# Side-chain preferences of a nanobody against a uL30-like ribosomal protein

The target is the large ribosomal subunit protein uL30-like ferredoxin-like fold domain-containing protein from the DPANN group, possibly a single domain of it.

Target sequence: MEKVAVVLIRSRIGTDIRIKDALDRLSLRKKMVCSVFDKSPSLMGMLERVKDYATYGEISDETFKLLSEKRKDRKAGSGSKSSVFFLAPPKGGFERKGIKVPFSNGGVLGYRKEKMNDLILKMI

The binder is a nanobody (VHH) of 125 residues.

Starting sequence: QVQLQESGGGLVQAGGSLRLSCTTSGFTDDNYLLSWFRQAPGEEREFVGAILSSGGTTYYADSVKGRFTISRDNAKNTFYLQMNSLKTEDTAVYYCAARSIRYYGRRNPSVYRYWGQGTQVTVSS

Here is the predicted structure of the unmutated complex.
């Protein structure tokens, strides 16, 4: 099963309740928290709703295993379908145009497809 | 340039053991999956097992699980395939290979960018 990682990038303070609810369902309570789920159409729809606050994309099983070896899964043993990790800021920083610009425009936010592997590897 | 070189192949009796080595060089980071494949005459290359170049996670094909062990010695830039309880169906040319963990398809030879030249393992009855 293909996995999707999502990292909260922008503060959730001051966001409307619908965004906060979506972030809560994704277990994204503070910046630099990463959640990993099995890919599904419903997940991708929820991620679209929070694309202005988070970055996400598909990661390989090997990336997930390395992430799990380097960081503690905060939901291990809970029976949860998702995994949650606290990450460091990326080595070398984020994309040049910053945390308020979509990945497609040289920034950080939103869907980055398989390039999510590169980001995760810089944050562990 | 990334280079991989196998050694340690040979002839061994069924039930015996053999250890293959793959020496690596030229990698620019530690984010690779290091794998063994094998190929019998007239067959496609078959995944045997793999190890992350960083960390310790290993993967094995069901046909070798419990008999083969993969390990790594980073000081020597080498990873190993320890083959125990060998069977005649293990006879093949064994290849080491590497791909970035950013790509998918652990068992798919076509996604591996780097390959050794192969070493023959022959298991006699």
């Amino acid at each position: 099963m293909e996995k999707v990682a999502v990292v909260l990038i922008r503060s959730r303070i001051g966001t409307d309740i619908r965004i906060k609810d979506a972030l809560d369902r994704l277990s994204l309570r503070k910046k630099m928290v990463c959640s990993v789920f099995d890919k599904s159409p419903s997940l991708m729809g929820m991620l679209e709703r929070v694309k202005d606050y988070a970055t996400y994309g598909e990661i390989s099983d090997e990336t997930f295993k390395l992430l799990s070896e380097k960081r503690k899964d905060r939901k291990a043993g809970s029976g949860s379908k998702s995994s949650v990790f606290f990450l460091a800021p990326p080595k070398g920083g984020f994309e040049r145009k910053g945390i308020k610009v979509p990945f497609s425009n040289g920034g950080v936010l939103g869907y980055r497809k398989e390039k999510m592997n590169d980001l995760i590897l810089k944050m562990i | 340039q990334v280079q991989l070189q196998e050694s340690g192949g040979g002839l061994v009796q069924a039930g015996g053991s053999l250890r293959l080595s793959c020496t690596t060089s030229g990698f620019t980071d530690d984010n690779y999956l290091l794998s063994w494949f094998r190929q019998a005459p007239g067959e496609e290359r078959e995944f045997v097992g793999a190890i992350l170049s960083s960390g310790g996670t290993t993967y094995y094909a069901d046909s070798v699980k419990g008999r083969f062990t993969i390990s790594r010695d980073n000081a020597k830039n080498t990873f190993y395939l320890q083959m125990n309880s060998l069977k005649t169906e293990d006879t093949a040319v064994y290849y080491c290979a590497a791909r970035s963990i950013r790509y998918y398809g652990r068992r798919n030879p076509s996604v591996y960018r780097y390959w050794g030249q192969g070493t023959q393992v022959t298991v006699s009855s």

The site is mostly helical. It comprises the target's loop residue Ser60, a helical stretch presenting Asp61, Glu62, Thr63, Lys65, Leu66, Glu69 and Lys70, and another presenting Asn117, Asp118 and Leu121. All structures and outcomes described here are computed predictions, and none is an experimental measurement.

Residues are numbered sequentially along each chain, not by an antibody scheme. Each variant carries one swap and is compared with the parent sequence, meaning the best design up to that point.

## 1. R99G

The R99G substitution is predicted to reduce affinity for the target. Position 99 lies at the beginning of the binder's CDR3, where glycine removes a long, positively charged side chain and loosens the backbone. Neither design can be placed reliably on the target, so contacts cannot explain the result, although losing a positive charge may be unhelpful against a site rich in acidic residues. The starting design remains the parent sequence.

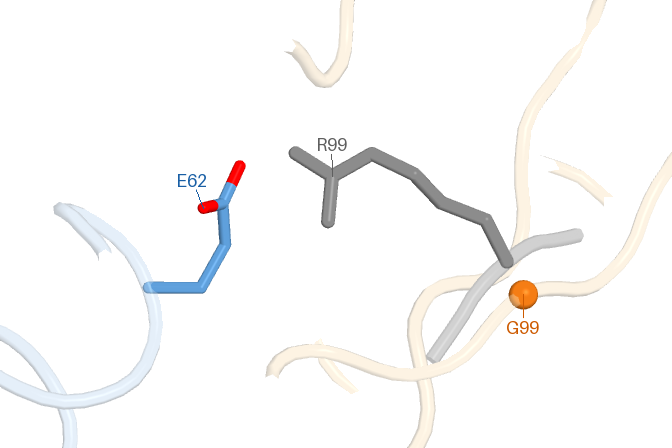
R99G and target Glu62, with the old side chain in gray, the new one in orange and the target in blue. Dashes in these pictures mark polar contacts in a single prediction; the description keeps to bonds found in a majority of the models.

## 2. R106I

Where R106I is made, the binder's predicted affinity slips. This swap trades an arginine further along CDR3 for a branched hydrocarbon that cannot pair with a carboxylate. The binding geometry is uncertain both before and after, so a role for the charge is only an inference. Arg106 is kept.

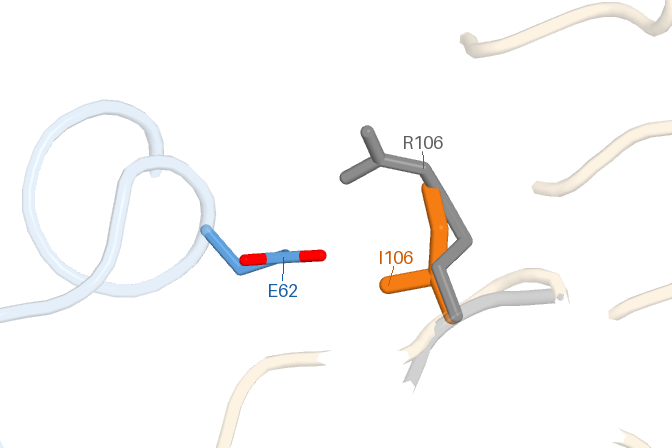
R106I and target Glu62, with the old binder superimposed on the new pose.

## 3. R102Y

The modelled affinity of the R102Y variant, set against the parent sequence, comes out behind. Tyrosine preserves bulk and some hydrogen-bonding ability at this CDR3 position, but it is neutral and more rigid. Size alone therefore seems insufficient, though neither design has a pose dependable enough to show why. The swap is set aside.

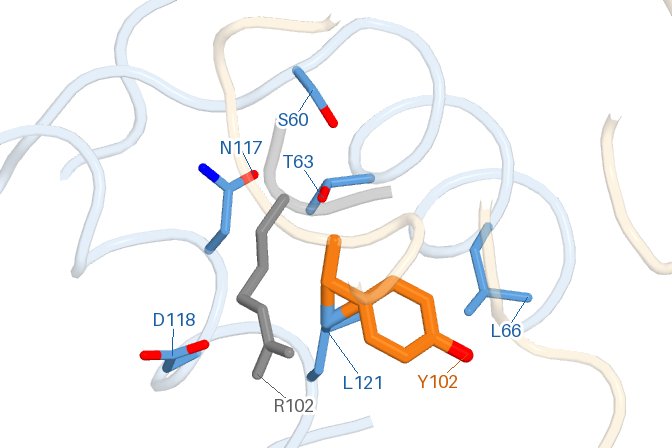
R102Y with target residues including Asn117, Asp118 and Leu121.

## 4. R99H

R99H is expected to weaken binding to the target. Histidine is shorter than arginine and mostly uncharged at neutral pH. Again there are no trustworthy contacts to compare, but the glycine and histidine results together suggest that binder position 99 prefers a long, positive side chain. The parent sequence is unchanged.

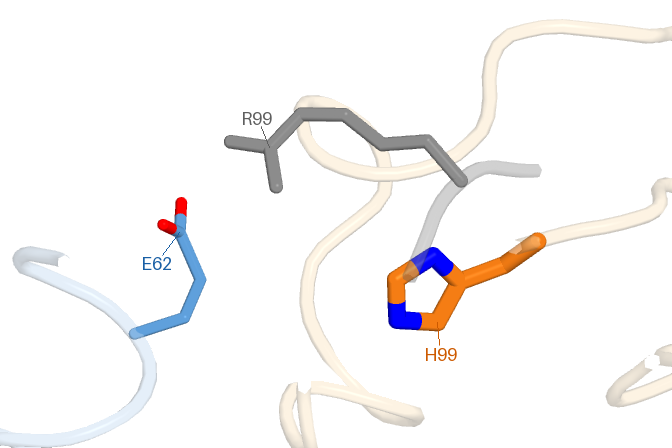
R99H shown with target Glu62.

## 5. G56T

For G56T, the computation gives tighter binding to the target. Whereas the parent sequence has no well-defined placement, this variant adopts one, with Thr56 in CDR2 making a backbone hydrogen bond to target Glu69. Because the contact uses the main chain, threonine may help by restricting a flexible, glycine-rich loop to a shape that suits the helix. G56T is carried forward.

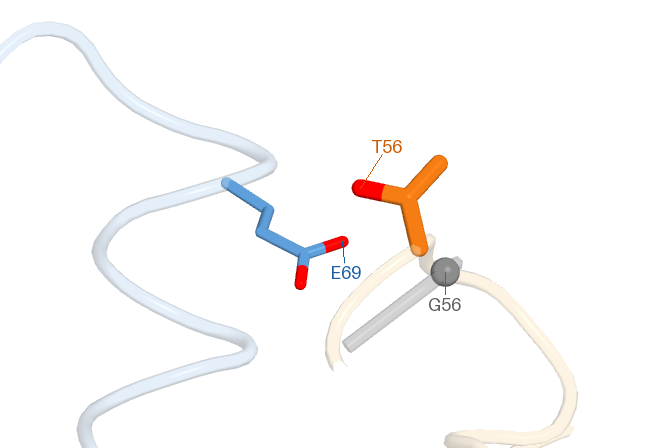
G56T shown with target Glu69.

## 6. T57H

Applied to the new parent sequence, T57H disfavors binding in the model. Thr57 in CDR2 rests against target Lys65 and hydrogen-bonds to target Glu69 through both backbone and side chain. His57 packs against both residues and retains a side-chain bond to Glu69, but loses the backbone bond.

The backbone bonds from binder Ser54 to target Lys70 and from binder Thr56 to target Glu69 also disappear. In exchange, Ser54 bonds to Glu69, Thr56 leans on it, and binder Tyr104 reaches target Ile59. The larger ring appears to shift CDR2 into a less favorable fit, and Thr57 stays.

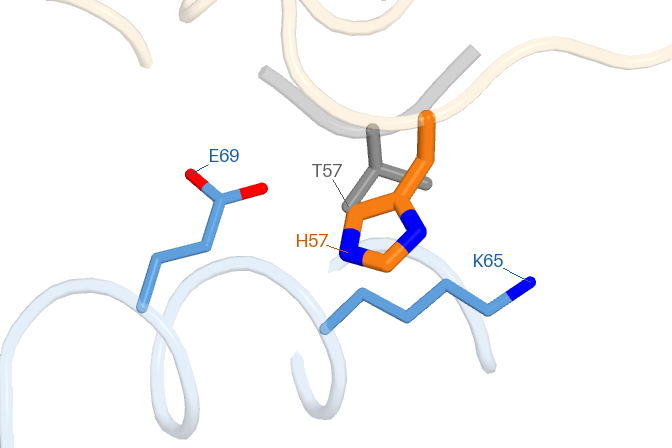
T57H with target Lys65 and Glu69.

## 7. T57N

The T57N substitution lowers predicted affinity for the target. Asparagine is polar and close to threonine in size, yet the variant cannot be positioned with confidence, leaving the fate of the contacts with target Lys65 and Glu69 unknown. Since histidine and asparagine can both form hydrogen bonds, the distinguishing feature may be threonine's compact, β-branched shape. Thr57 is again retained.

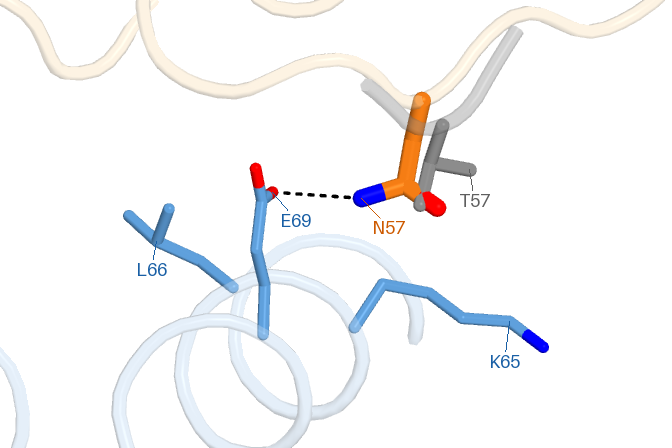
T57N with target Lys65, Leu66 and Glu69.

## 8. L33Y

Where L33Y is made, computed affinity falls sharply. Leu33 in CDR1 packs against target Glu62, whereas the tyrosine variant has no reliable binding geometry. A plausible reading is that the space beside this glutamate accommodates a leucine but not a longer, rigid aromatic ring. The parent sequence keeps Leu33.

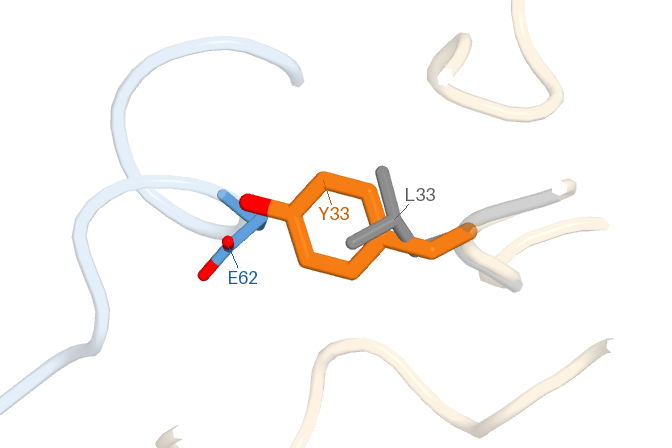
L33Y and target Glu62, with the variant superimposed on the earlier design's pose.

## 9. R99K

The predicted affinity of the R99K variant, set against the parent sequence, comes out ahead. Binder Arg99 forms a salt bridge with target Glu62, while Lys99 makes no persistent target contact in this model. Elsewhere, binder Asp30 gains a salt bridge with target Lys70, and binder Ser54 gains a hydrogen bond to target Glu69. Binder Asn31 leaves target Leu121, and the backbone bonds of binder Ser54 and Thr56 are lost.

These mixed changes do not readily explain the gain. Unlike glycine and histidine, lysine preserves the positive charge, and its smaller tip may fit the base of CDR3 better than arginine's. R99K joins G56T in the parent sequence.

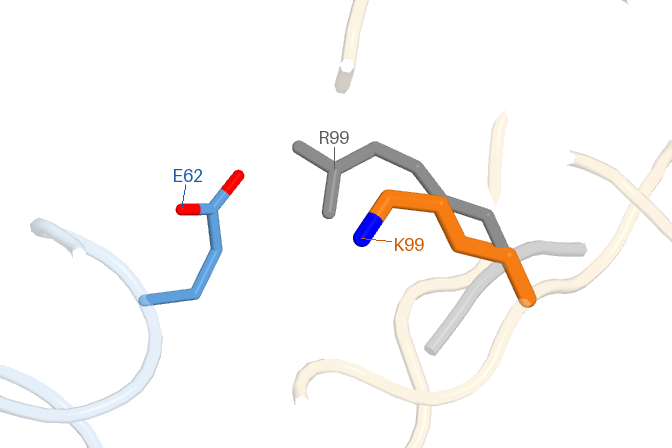
R99K shown with target Glu62.

## 10. L52F

L52F is predicted to weaken binding to the target greatly. Leu52 in CDR2 lies against target Glu62 and Lys65, whose side chains offer nonpolar carbon behind their charged tips. With phenylalanine, the binder no longer settles into a credible pose. Since both residues are hydrophobic, the likely difficulty is the size and flatness of the ring, echoing the result at binder position 33. Leu52 is kept.

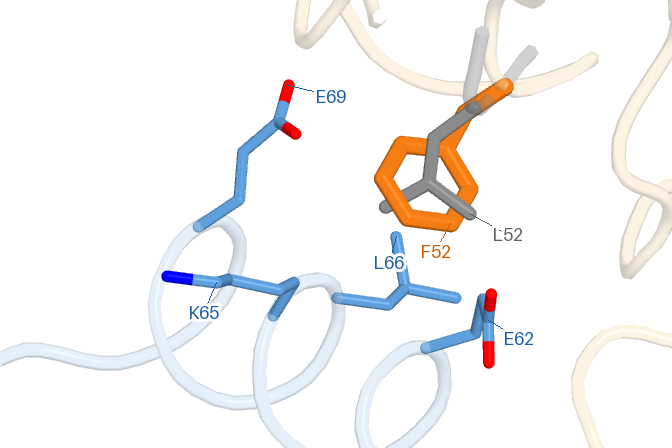
L52F with target Glu62, Lys65, Leu66 and Glu69.

## 11. I101M

For I101M, computed binding to the target is essentially unaltered. Isoleucine and methionine at this CDR3 position both pack against target Glu62, Leu66 and Leu121, and the variant adds a contact between binder Arg106 and target Glu62. The nonpolar patch formed by the target's leucines seems to accept either a branched or an unbranched side chain of this size. With no clear advantage to the swap, Ile101 stays.

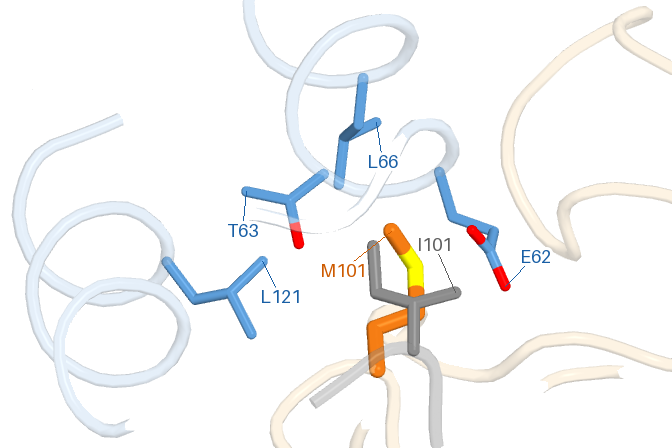
I101M with target Glu62, Thr63, Leu66 and Leu121.

## 12. Y104S

Applied to the parent sequence, Y104S strongly favors predicted binding. Tyr104 in CDR3 packs against target Ser60 and Glu114, and hydrogen-bonds to the Ser60 backbone and to target Asn117. Ser104 merely grazes Ser60, so its own contacts do not account for the improvement.

Across the interface, however, binder Asn31 returns to target Leu121, and binder Ser54 and Thr56 regain their backbone bonds to target Lys70 and Glu69, respectively. The binder gives up the Asp30 salt bridge to Lys70 and the Ser54 bond to Glu69. The tyrosine may have been propping the binder in a less favorable orientation, which would mean that a residue rich in contacts can still be a burden. Y104S is carried forward with G56T and R99K.

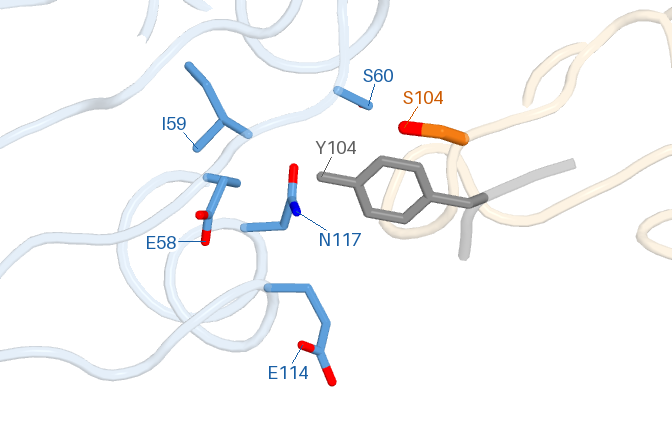
Y104S with target residues including Ser60, Glu114 and Asn117.

## 13. N31Y

The N31Y substitution reduces modelled affinity for the target. Asn31 in CDR1 sits against target Leu121, whereas Tyr31 reaches target Leu66, Lys70 and Ile124. This broader packing coincides with the loss of the backbone bonds from binder Ser54, Thr56 and Thr57 to target Lys70 and Glu69, although Ser54 gains another hydrogen bond to Glu69. The ring probably finds room at the expense of CDR2. Asn31 remains.

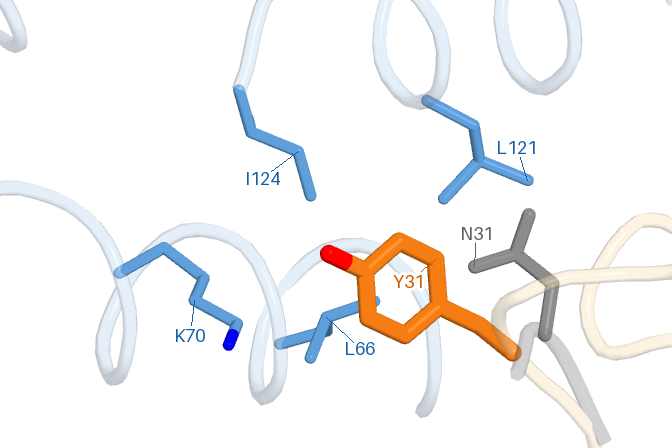
N31Y with target Leu66, Lys70, Leu121 and Ile124.

## 14. G55Y

Where G55Y is made, the binder's expected affinity drops steeply. Gly55 in CDR2 only brushes target Glu69, and Tyr55 finds no lasting partner on the target. Meanwhile, binder Leu52 loses its packing against target Leu66, and binder Ser54 and Thr56 lose their backbone bonds. Glycine permits backbone angles that are costly for other residues, so the swap may distort the turn that positions these neighbors. The parent sequence stands.

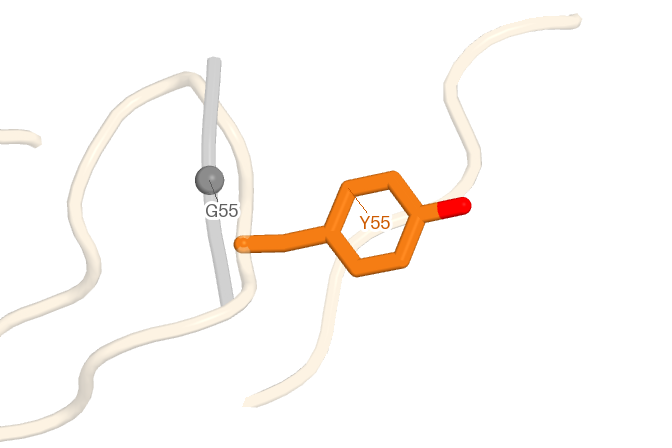
G55Y with the old binder superimposed on the new pose and no target residue near enough to be drawn.

## 15. R102E

The computed affinity of the R102E variant comes out behind that of the parent sequence. Binder Arg102 forms a salt bridge with target Asp118, packs against target Asn117 and Leu121, and makes a backbone hydrogen bond to Asn117. Glu102 retains only the packing on Asn117 and brings a negative charge close to Asp118. Together with the earlier tyrosine result, this suggests that the position benefits from both reach and positive charge. Arg102 is retained.

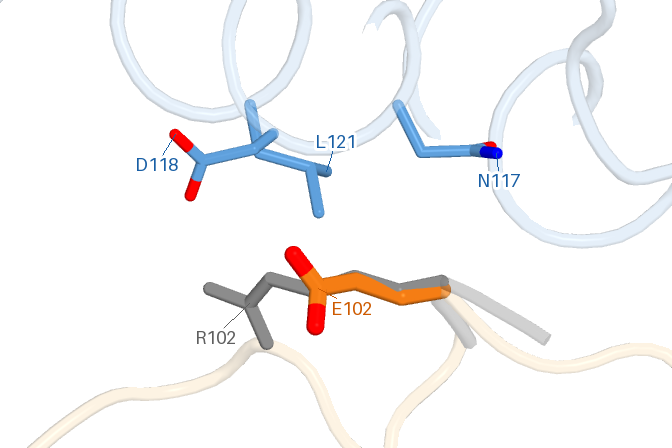
R102E with target Asn117, Asp118 and Leu121.

## 16. G55S

G55S markedly weakens predicted binding to the target. Binder Ser55 makes a hydrogen bond to target Glu69, which glycine scarcely contacts. However, binder Leu52 loses its packing against target Lys65 and Leu66, and binder Ser54 loses its backbone bond to target Lys70. That both a small and a large side chain are so costly supports the inference that this turn depends on glycine's backbone freedom. Gly55 stays.

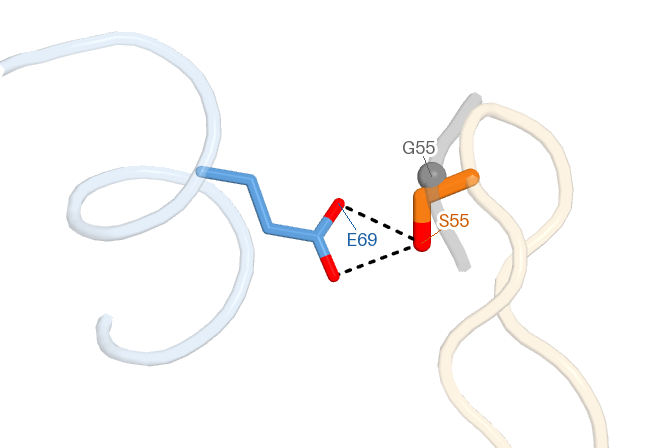
G55S shown with target Glu69.

## 17. N31T

For N31T, the computation gives much weaker binding to the target. Binder Thr31 touches target Leu66 in place of Leu121, while binder Leu52 parts from target Lys65 and binder Ser54 loses its backbone bond to target Lys70. Threonine is close to asparagine in size, so bulk alone is an unlikely cause. Both replacements at position 31 abandon Leu121 and disturb CDR2, suggesting that asparagine helps keep the neighboring loops aligned on the site. The swap is not adopted.

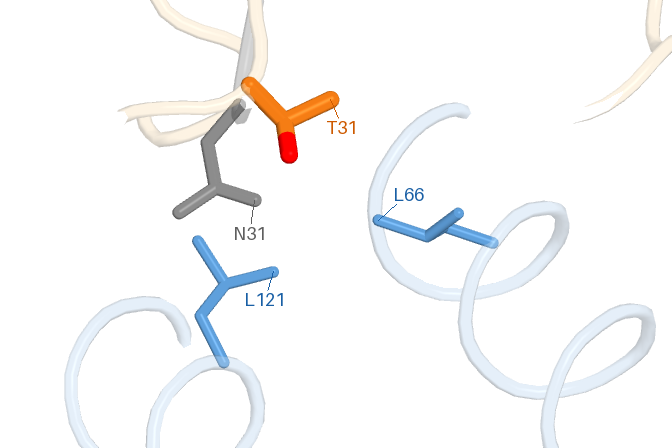
N31T with target Leu66 and Leu121.

## The final design and the preferences of the site

The best design in the series combines G56T, R99K and Y104S. It is predicted to bind far better than the starting design, and its interface is modelled with confidence.

Final sequence: QVQLQESGGGLVQAGGSLRLSCTTSGFTDDNYLLSWFRQAPGEEREFVGAILSSGTTTYYADSVKGRFTISRDNAKNTFYLQMNSLKTEDTAVYYCAAKSIRYSGRRNPSVYRYWGQGTQVTVSS

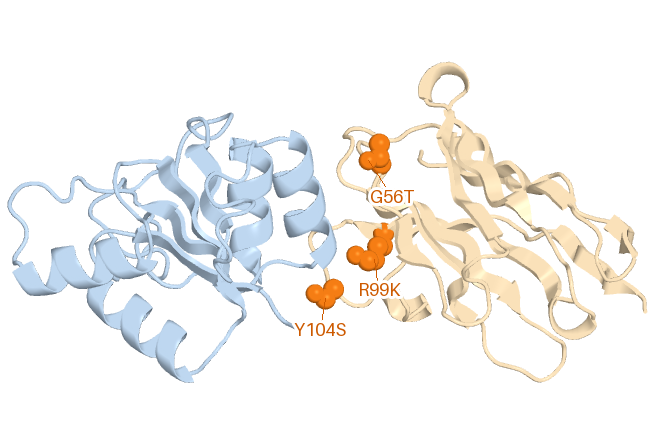
The whole final complex, with the target in pale blue, the binder in pale orange and the side chains that differ from the start as orange spheres.

The predictions favor a binder that meets the target's acidic residues with long, positive side chains in CDR3. In the final model, binder Lys99 does form a salt bridge with target Glu62, binder Arg106 pairs with target Asp61 and Glu62, and binder Arg102 pairs with target Asp118. Binder Tyr59, which is not varied, also engages Asp61 and Glu62.

For packing, the models prefer medium-sized aliphatic residues. Binder Leu33, Leu52 and Ile101 surround target Glu62, with Leu52 extending to target Lys65 and Leu66, and Ile101 to target Leu66 and Leu121. Ile101 also makes backbone hydrogen bonds to target Ser60 and Thr63, and methionine serves about as well at that position. Beside target Glu69 and Lys70, the favored arrangement is a compact CDR2 turn, with binder Ser54, Thr56 and Thr57 supplying hydrogen bonds around a glycine at 55. Asparagine is preferred at binder position 31, and the small serine over tyrosine at 104.

The predictions argue against removing the binder's positive charge at 99, 102 or 106, introducing aromatic rings at 31, 33 or 52, and replacing Gly55 or Thr57. They also caution against judging a swap by its own new contacts, since a local gain can accompany a poorer fit of the neighboring loops.